# Interface substitutions in a minibinder against a PepSY domain-containing protein

The binder covers a surface of a gammaproteobacterial PepSY domain-containing protein where valine and leucine side chains from a strand, a loop and a helix lie among charged and polar residues. The binder is a 90-residue minibinder that meets this surface mainly through its second and third helices. All structures and binding outcomes described here are computational estimates, and none has been measured.

Target sequence: MKKLTAFILGFSLTLASPQLLAHSDHSDAEPITHDEASTKSQQVLEKLVSSKKLAGSWSLAKAKDLSPKKSHHGDTVWVALFVNADEKDGNKQHLYIVLDEVGNVLSAEHTEKL

Starting binder sequence: QQQQQDDDAFTEDEMERIFDEALDEQFRQFLGGGGAGRNRLRRAFRRIMDRQQGYFYRRYRKRPRGRDARAKLRDYFARFIRSWFILNSD

The two are predicted to dock like this:
Amino acid sequence: MKKLTAFILGFSLTLASPQLLAHSDHSDAEPITHDEASTKSQQVLEKLVSSKKLAGSWSLAKAKDLSPKKSHHGDTVWVALFVNADEKDGNKQHLYIVLDEVGNVLSAEHTEKL
Amino acid sequence: QQQQQDDDAFTEDEMERIFDEALDEQFRQFLGGGGAGRNRLRRAFRRIMDRQQGYFYRRYRKRPRGRDARAKLRDYFARFIRSWFILNSD
């Protein structure tokens, strides 16, 4: 089994050096920014390609959209949409990566799961 | 089990039990109840919970639990667990 904590969660950096630049007393995870959500969703895409869950053509896919949305339960989540026109199955040309507010991955599927 | 439990936030023990329920369900569906990988994931999740305690505190442990709160938390954990397996199973 691969190491769990390294990249299932978004940035563990929020816990790595709270004292260096941020001068915060809090060790709590904070909501991620749009830029952090963009970086994390790209990392998830790359992980799915490198682990062969997605075809290699997905390595060239670009984020078409990244926006906060409300989940079915009313929670705010980040939804990143990636598009790959090279996929032959039209039902698999869109990939939705859903993150919670602190960057945990909740979904990575070809349908939007809010 | 009257009405009073709906006004309290989840304790850490309750959150762990709800996570264990979600983990058991996912392992039963996909892995036939294997033990060693399950324990490793539970330990990793505890480290994650410790690092995100403020988030869970604001989200689930301080709020009144409400009618659907337990099911919402279990669903969140199930999604987290399933995504973990997708990202970490080579």
């Amino acid at each position: 089994m691969k190491k769990l904590t390294a990249f299932i969660l978004g940035f563990s950096l929020t816990l790595a050096s709270p004292q260096l630049l941020a001068h915060s007393d809090h060790s709590d995870a904070e909501p991620i920014t749009h830029d952090e959500a963009s970086t994390k969703s790209q990392q998830v895409l790359e992980k799915l390609v490198s682990s062969k869950k997605l075809a290699g053509s997905w390595s060239l896919a670009k984020a078409k959209d990244l926006s906060p949305k409300k989940s079915h339960h009313g929670d705010t989540v980040w939804v990143a949409l990636f598009v790959n026109a090279d996929e032959k199955d039209g039902n698999k040309q869109h990939l939705y990566i859903v993150l919670d507010e602190v960057g945990n991955v909740l979904s990575a599927e070809h349908t939007e799961k809010l | 089990q009257q009405q009073q439990q709906d006004d309290d936030a989840f304790t850490e023990d309750e959150m762990e039990r709800i996570f264990d329920e979600a983990l058991d369900e996912q392992f039963r569906q996909f892995l036939g109840g294997g033990g060693a990988g399950r324990n490793r994931l539970r330990r990793a999740f505890r480290r994650i919970m410790d690092r995100q305690q403020g988030y869970f505190y604001r989200r689930y442990r301080k709020r009144p639990r409400g009618r659907d709160a337990r099911a919402k938390l279990r669903d969140y954990f199930a999604r987290f667990i399933r995504s973990w397996f997708i990202l970490n199973s080579d």

Initially, binder helix 3 runs from target His73 across Asn104, Val105 and Leu106 to Lys47, Leu48 and Lys53, while helix 2 meets target Asp28, Ala29 and Val102. Each mutant is built on and compared with the reference, the best design so far, which at first is the starting design.

## Helix 2 and the following loop

Changing Arg58 to Tyr in binder helix 2 leaves predicted binding about the same. The arginine only grazes target Asp28, and the tyrosine finds no lasting partner. As the binder repositions, its Arg63 gains a salt bridge to target Asp75, while its Ser89 loses a hydrogen bond to target Lys53. The starting design remains the reference.

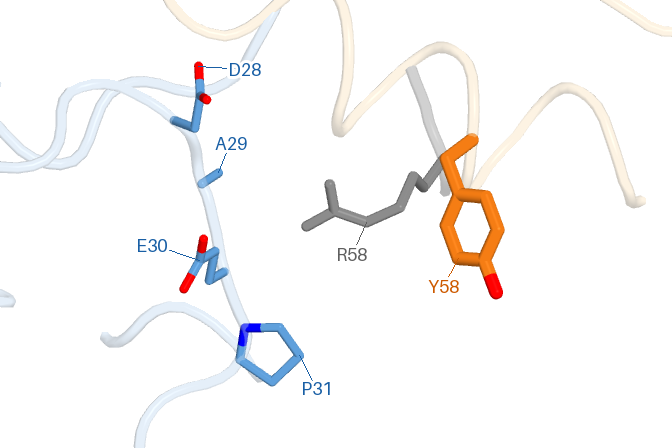
Binder Arg58 (gray) to Tyr (orange) is shown with target Asp28, Ala29, Glu30 and Pro31 (blue). Each close-up shows one of several predicted models, with close polar atoms joined by dashes; the text counts only contacts that most of the models share.

The neighboring substitution, Arg59 to Tyr, is also neutral in silico. The ring rests against target Val102, whereas the arginine has no consistent contact. Binder Arg63 again gains its salt bridge and Ser89 loses its hydrogen bond, and the added nonpolar contact brings no net advantage.

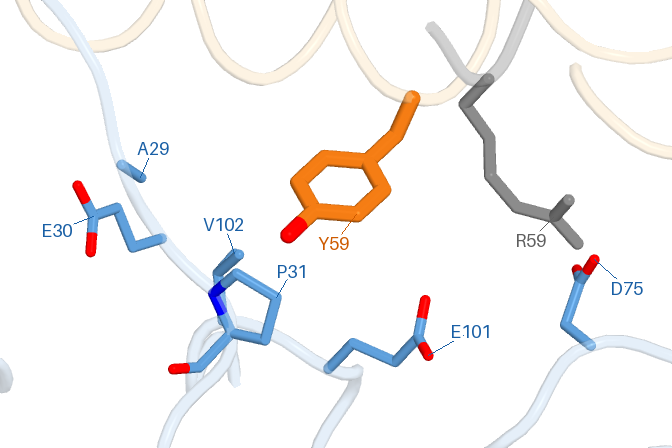
Binder Arg59 to Tyr is shown with target residues including Asp75, Glu101 and Val102.

Together, Gly54 to Arg in helix 2 and Pro64 to Tyr in the following loop are predicted to strengthen binding. Position 54 loses its backbone hydrogen bond to target Asp28, but Tyr64, unlike the proline, lies against target Asp75 and hydrogen-bonds to it. In the adjusted pose, binder Arg59 meets target Glu101, and binder Arg63 forms salt bridges with target Asp75 and Glu101. Better pairing with these acidic residues plausibly explains the gain, although neither substitution is tested alone. Both are carried forward.

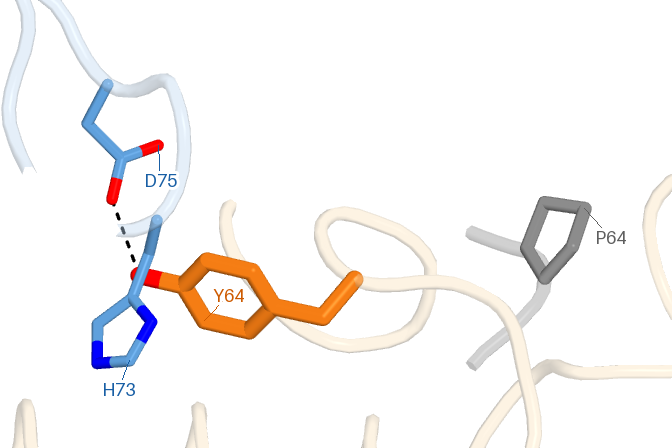
Binder Pro64 to Tyr is shown with target His73 and Asp75, with the old binder overlaid on the new pose.

## Helix 3 and the hydrophobic contacts of helix 2

Near the end of helix 3, Ile86 to His makes little difference to predicted binding. Histidine keeps the contact and backbone hydrogen bond with target Lys53 and also reaches target Leu48, while binder Ile48 settles against target Leu15. A backbone bond needs no particular side chain, which may explain the tolerance. The reference is unchanged.

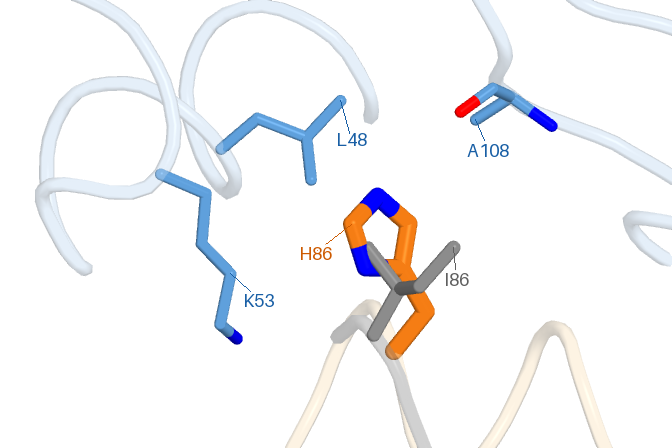
Binder Ile86 to His is shown with target Leu48, Lys53 and Ala108.

The helix 2 mutant Met49 to Tyr performs like the reference in silico. Methionine lies against target Phe11, a contact that the tyrosine does not maintain as the binder shifts. This hydrophobic pairing therefore appears to contribute little.

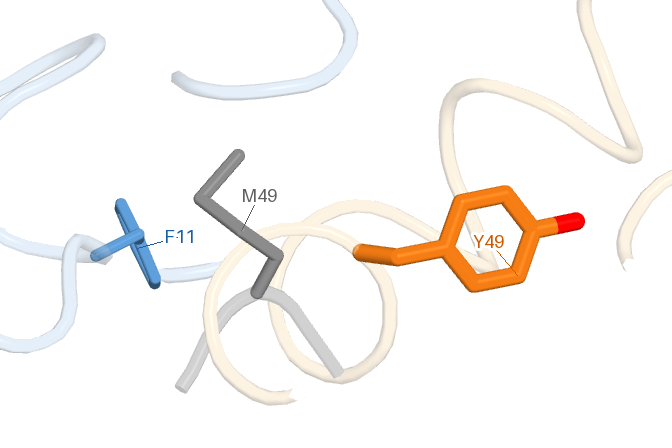
Binder Met49 to Tyr is shown with target Phe11.

Combining Tyr76 to His with Ser83 to Asn in helix 3 is predicted to destabilize the complex severely. In the reference, Tyr76 hydrogen-bonds to target Asp100 and touches Leu106, while Ser83 sits against target Val105 and Leu106 and bonds to the backbone of Leu106 and Ser107. The mutant cannot be placed reliably, so its contacts are unknown. Asparagine may be too large so near the strand, but His76 could also be responsible.

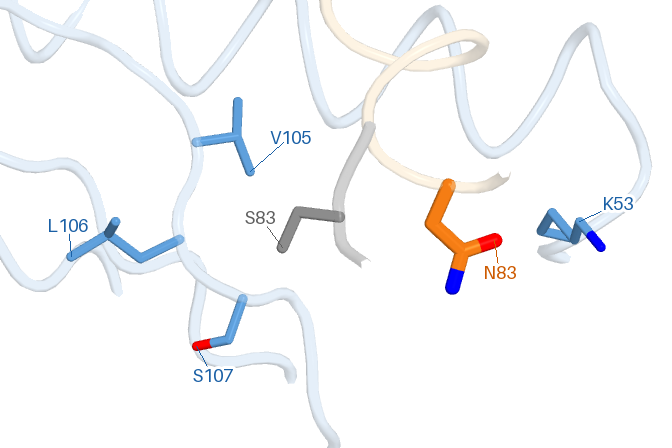
Binder Ser83 to Asn is shown with target Lys53, Val105, Leu106 and Ser107.

With Met49 to Leu, predicted binding is essentially unchanged. The binder moves and loses its contact with target Phe11, as it does with tyrosine here, again suggesting that the contact is dispensable. The reference keeps Met49.

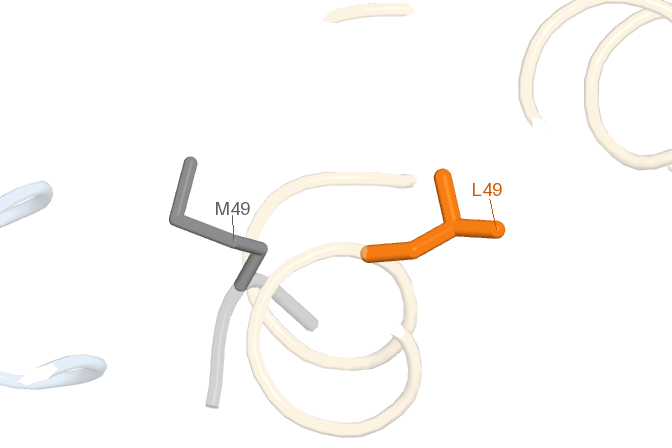
Binder Met49 to Leu is shown with the old binder overlaid on the new pose and no target residue close enough to draw.

A mutant pairing Tyr76 to Leu with Ser83 to Ala outperforms the reference in silico. Leu76 stays against target Leu106, and Ala83 against target Val105 and Leu106, although both positions lose their hydrogen bonds. Binder Arg79 trades its contact with target Leu106 for a hydrogen bond to Ser107, and binder Arg59 leaves target Glu101. Nonpolar side chains may suit this patch because they cover it without the cost of stripping water from hydroxyl groups. The individual effects cannot be separated, and both substitutions enter the reference.

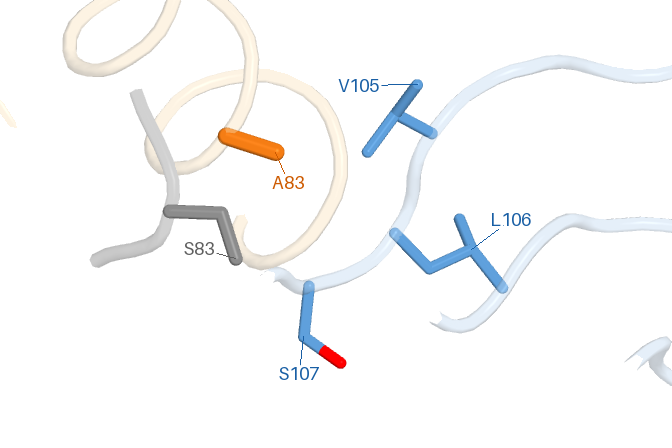
Binder Ser83 to Ala is shown with target Val105, Leu106 and Ser107.

## The end of helix 3 and the tail

Predicted binding holds level when Ile86 to Lys accompanies Asp90 to Glu at the binder's terminus. Lys86 keeps the backbone bond to target Lys53, leans on target Leu48 instead of Lys53, and adds a hydrogen bond to the target Ala108 backbone and a salt bridge to Glu109. Position 90 stays peripheral, brushing target Lys53 rather than Gly10 and Ser51, and binder Leu41 meets target Leu4. Competition from water may offset the new polar bonds, and neither substitution is kept.

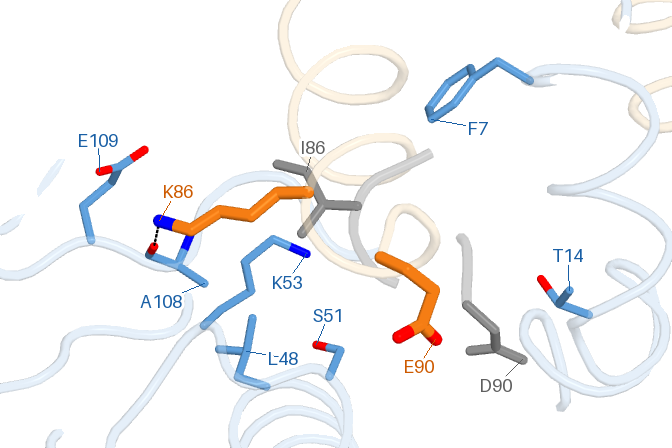
Binder Ile86 to Lys and Asp90 to Glu are shown with target residues including Leu48, Lys53, Ala108 and Glu109.

When Ala83 to Leu is paired with Phe85 to Trp, predicted binding is far weaker. In the reference, Ala83 fits against target Val105 and Leu106, and Phe85 touches target Phe7, but the mutant yields no dependable arrangement. Both side chains grow, so either could interfere. Crowding at position 83 would agree with the earlier asparagine result.

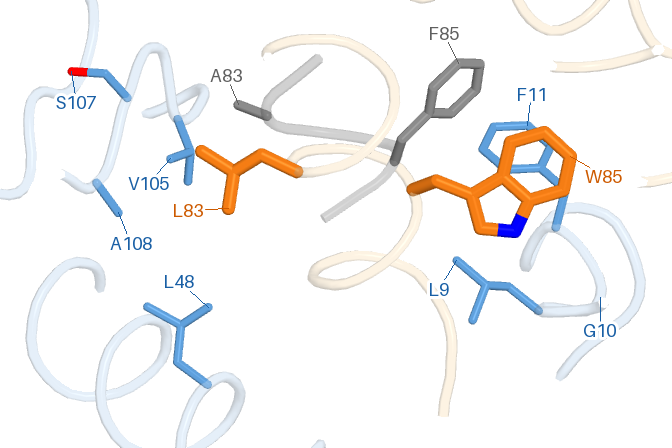
Binder Ala83 to Leu and Phe85 to Trp are shown with target residues including Phe11, Leu48, Val105 and Ser107.

Substituting Leu87 to Ile has no appreciable effect on predicted binding. Leucine contacts target Leu48 and Val105, whereas isoleucine contacts target Val44, Lys47 and Val105, and binder Arg79 loses its bond to target Ser107. This largely nonpolar site seems to accept either branching pattern. Leu87 is retained.

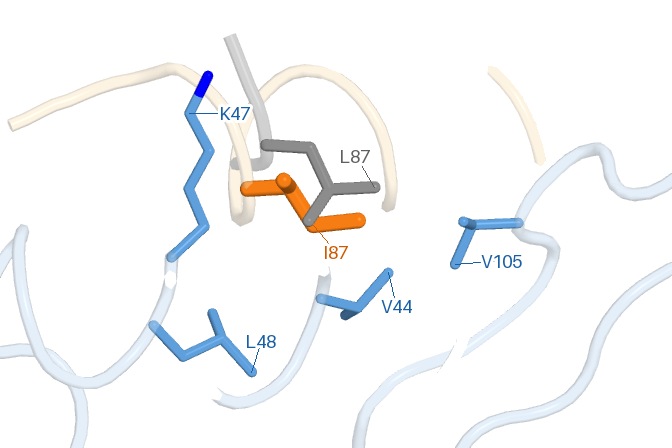
Binder Leu87 to Ile is shown with target Val44, Lys47, Leu48 and Val105, with the old binder overlaid on the new pose.

On its own, Phe85 to Leu is predicted to stabilize the complex. The contact with target Phe7 disappears, and leucine has no regular partner, but the binder resettles so that its Leu87 also reaches target Lys47. The benefit is probably indirect, with the smaller side chain perhaps letting the helix end seat better. This mutant becomes the reference.

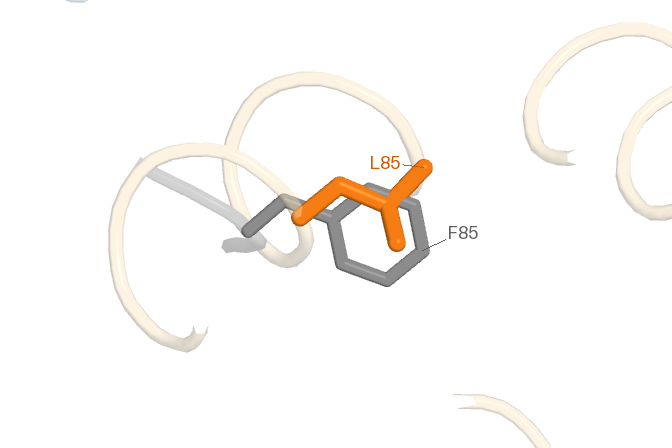
Binder Phe85 to Leu is shown with the old binder overlaid on the new pose and no target residue within drawing range.

## Positions along helices 2 and 3

The mutant carrying Ile48 to Arg in helix 2 and Ala78 to Gly in helix 3 underperforms in silico. Neither position contacts the target consistently before or after, and binder Gln52 even gains a hydrogen bond to target Asn104, so the contacts do not explain the decline. Glycine's low helix propensity, or a charge replacing a hydrophobic residue, might unsettle the binder's fold.

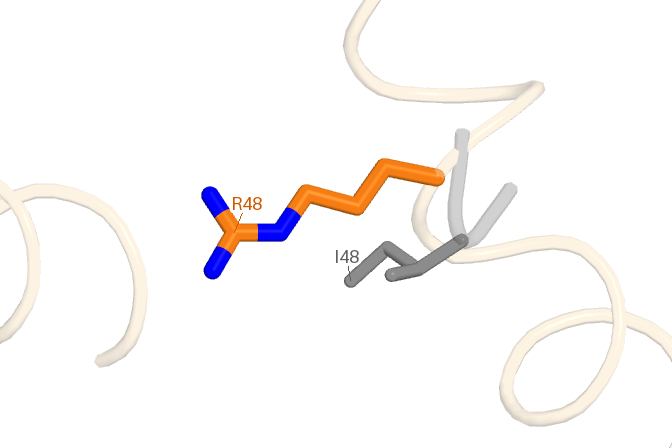
Binder Ile48 to Arg is shown with the old binder overlaid on the new pose and no target residue near enough to draw.

Pairing Ile48 to Arg with Ile86 to His is likewise predicted to weaken binding. Arg48 remains unengaged, and His86 adds target Leu48 to the existing contacts with Lys53. However, binder Leu76 parts from target Leu106, and binder Leu87 from target Lys47. Because His86 alone is neutral in an earlier reference, Arg48 is the likelier cause, though it is not isolated.

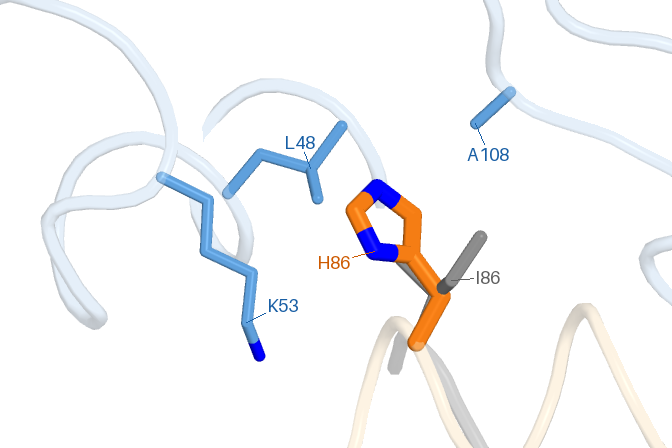
Binder Ile86 to His appears beside target Leu48, Lys53 and Ala108.

With Gln52 to Asn in helix 2 alongside Ile86 to His, predicted binding is weaker. The shorter amide loses glutamine's faint contact with target Asn104, while His86 again meets target Leu48 and Lys53. Binder Leu76 once more separates from target Leu106, which may indicate poorer seating of helix 3. The reference stays as it is.

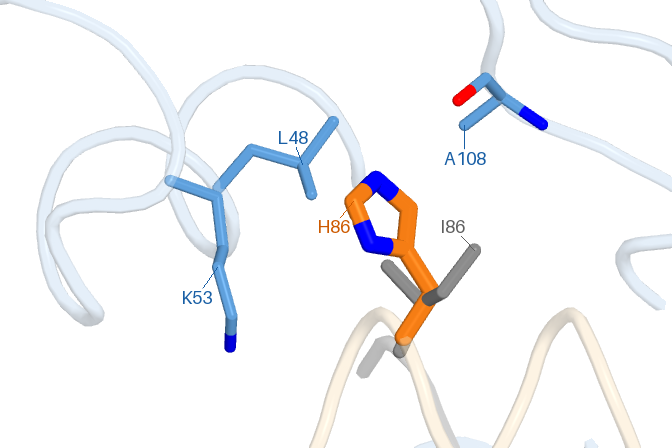
Target Leu48, Lys53 and Ala108 are drawn around binder Ile86 to His.

Introducing Tyr60 to Asn in helix 2 with Ala83 to Ile in helix 3 is predicted to weaken binding greatly. Tyr60 only skims target Asp75, whereas Ala83 lies directly against target Val105 and Leu106. No trustworthy pose emerges for the mutant. The bulk of isoleucine is the more plausible cause, although Asn60 may contribute.

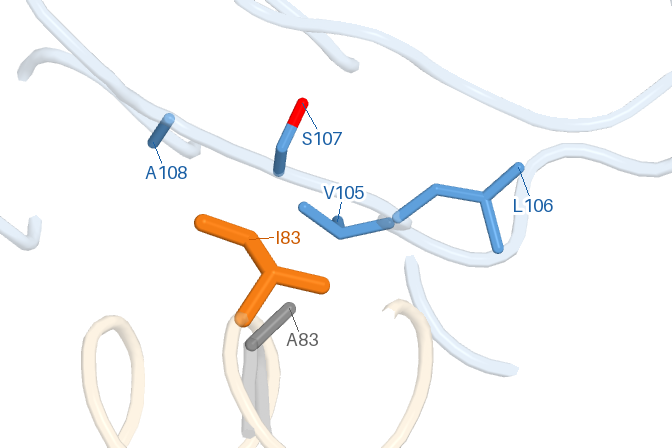
Binder Ala83 to Ile is shown with target Val105, Leu106, Ser107 and Ala108, with the mutant overlaid on the reference pose.

The combination of Gln52 to Asn and, in helix 3, Ala71 to Glu is predicted to destabilize the complex. Position 52 exchanges a marginal contact with target Asn104 for one with Leu15, and position 71 has no stable partner in either form. Binder Tyr55, Leu76 and Ile86 lose their packing against target Val102, Leu106 and Lys53, respectively. Both Asn52 mutants thus fare worse, which suggests a preference for glutamine without establishing it.

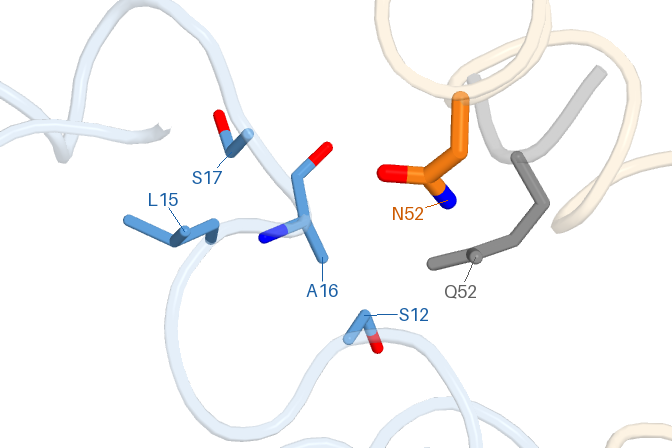
Binder Gln52 to Asn is shown with target Ser12, Leu15, Ala16 and Ser17, with the old binder overlaid on the new pose.

The helix 3 mutant Lys72 to His underperforms the reference in silico. Both side chains lie against target His73, although the binder shifts, so the contacts offer no clear explanation. Lysine's flexibility or positive charge may suit this edge better than a rigid, mostly neutral ring. Lys72 is retained.

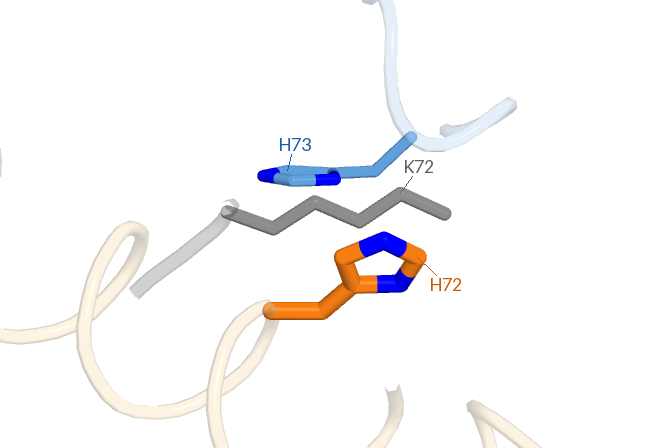
Binder Lys72 to His is shown with target His73.

## The complete interface

The best design overall is the Phe85 to Leu mutant, which also carries Gly54 to Arg, Pro64 to Tyr, Tyr76 to Leu and Ser83 to Ala. Its predicted binding is far stronger than that of the starting design, and its interface is modelled with confidence.

Final binder sequence: QQQQQDDDAFTEDEMERIFDEALDEQFRQFLGGGGAGRNRLRRAFRRIMDRQQRYFYRRYRKRYRGRDARAKLRDLFARFIRAWLILNSD

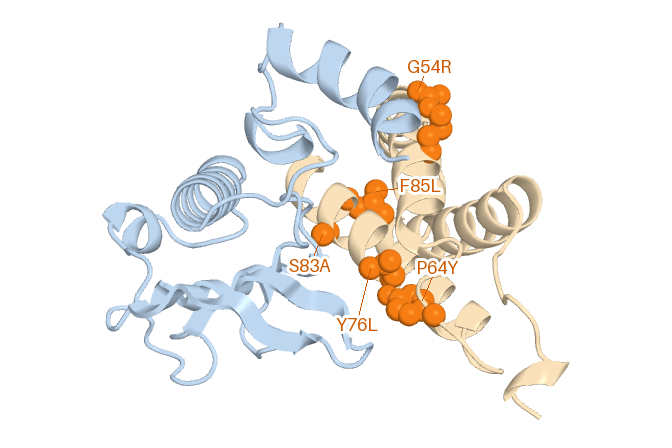
The final complex is shown with the target in pale blue, the binder in pale orange and the side chains that differ from the start as orange spheres.

The predictions favor a largely nonpolar face on binder helix 3, with Leu76 against target Leu106, a small Ala83 over target Val105 and Leu106, and leucine or isoleucine at position 87 between target Val105 and the helix bearing Val44, Lys47 and Leu48. Alongside, binder Phe80 and Tyr55 cover target Asn104 and Val102, and binder Arg79 hydrogen-bonds to target Ser107 and the Lys113 backbone. Binder positions 86 and 89 hold target Lys53 through backbone bonds, with position 86 tolerating varied side chains.

At the acidic edge, the predictions favor positive charges and hydrogen-bond donors: binder Arg59 pairs with target Glu101, and binder Arg63 and Tyr64 with target Asp75. They also prefer leucine to phenylalanine at binder position 85, and lysine to histidine at 72. The chief thing to avoid appears to be a side chain larger than serine at binder position 83, followed by arginine at 48 and asparagine at 52, although each of these is seen only alongside another substitution.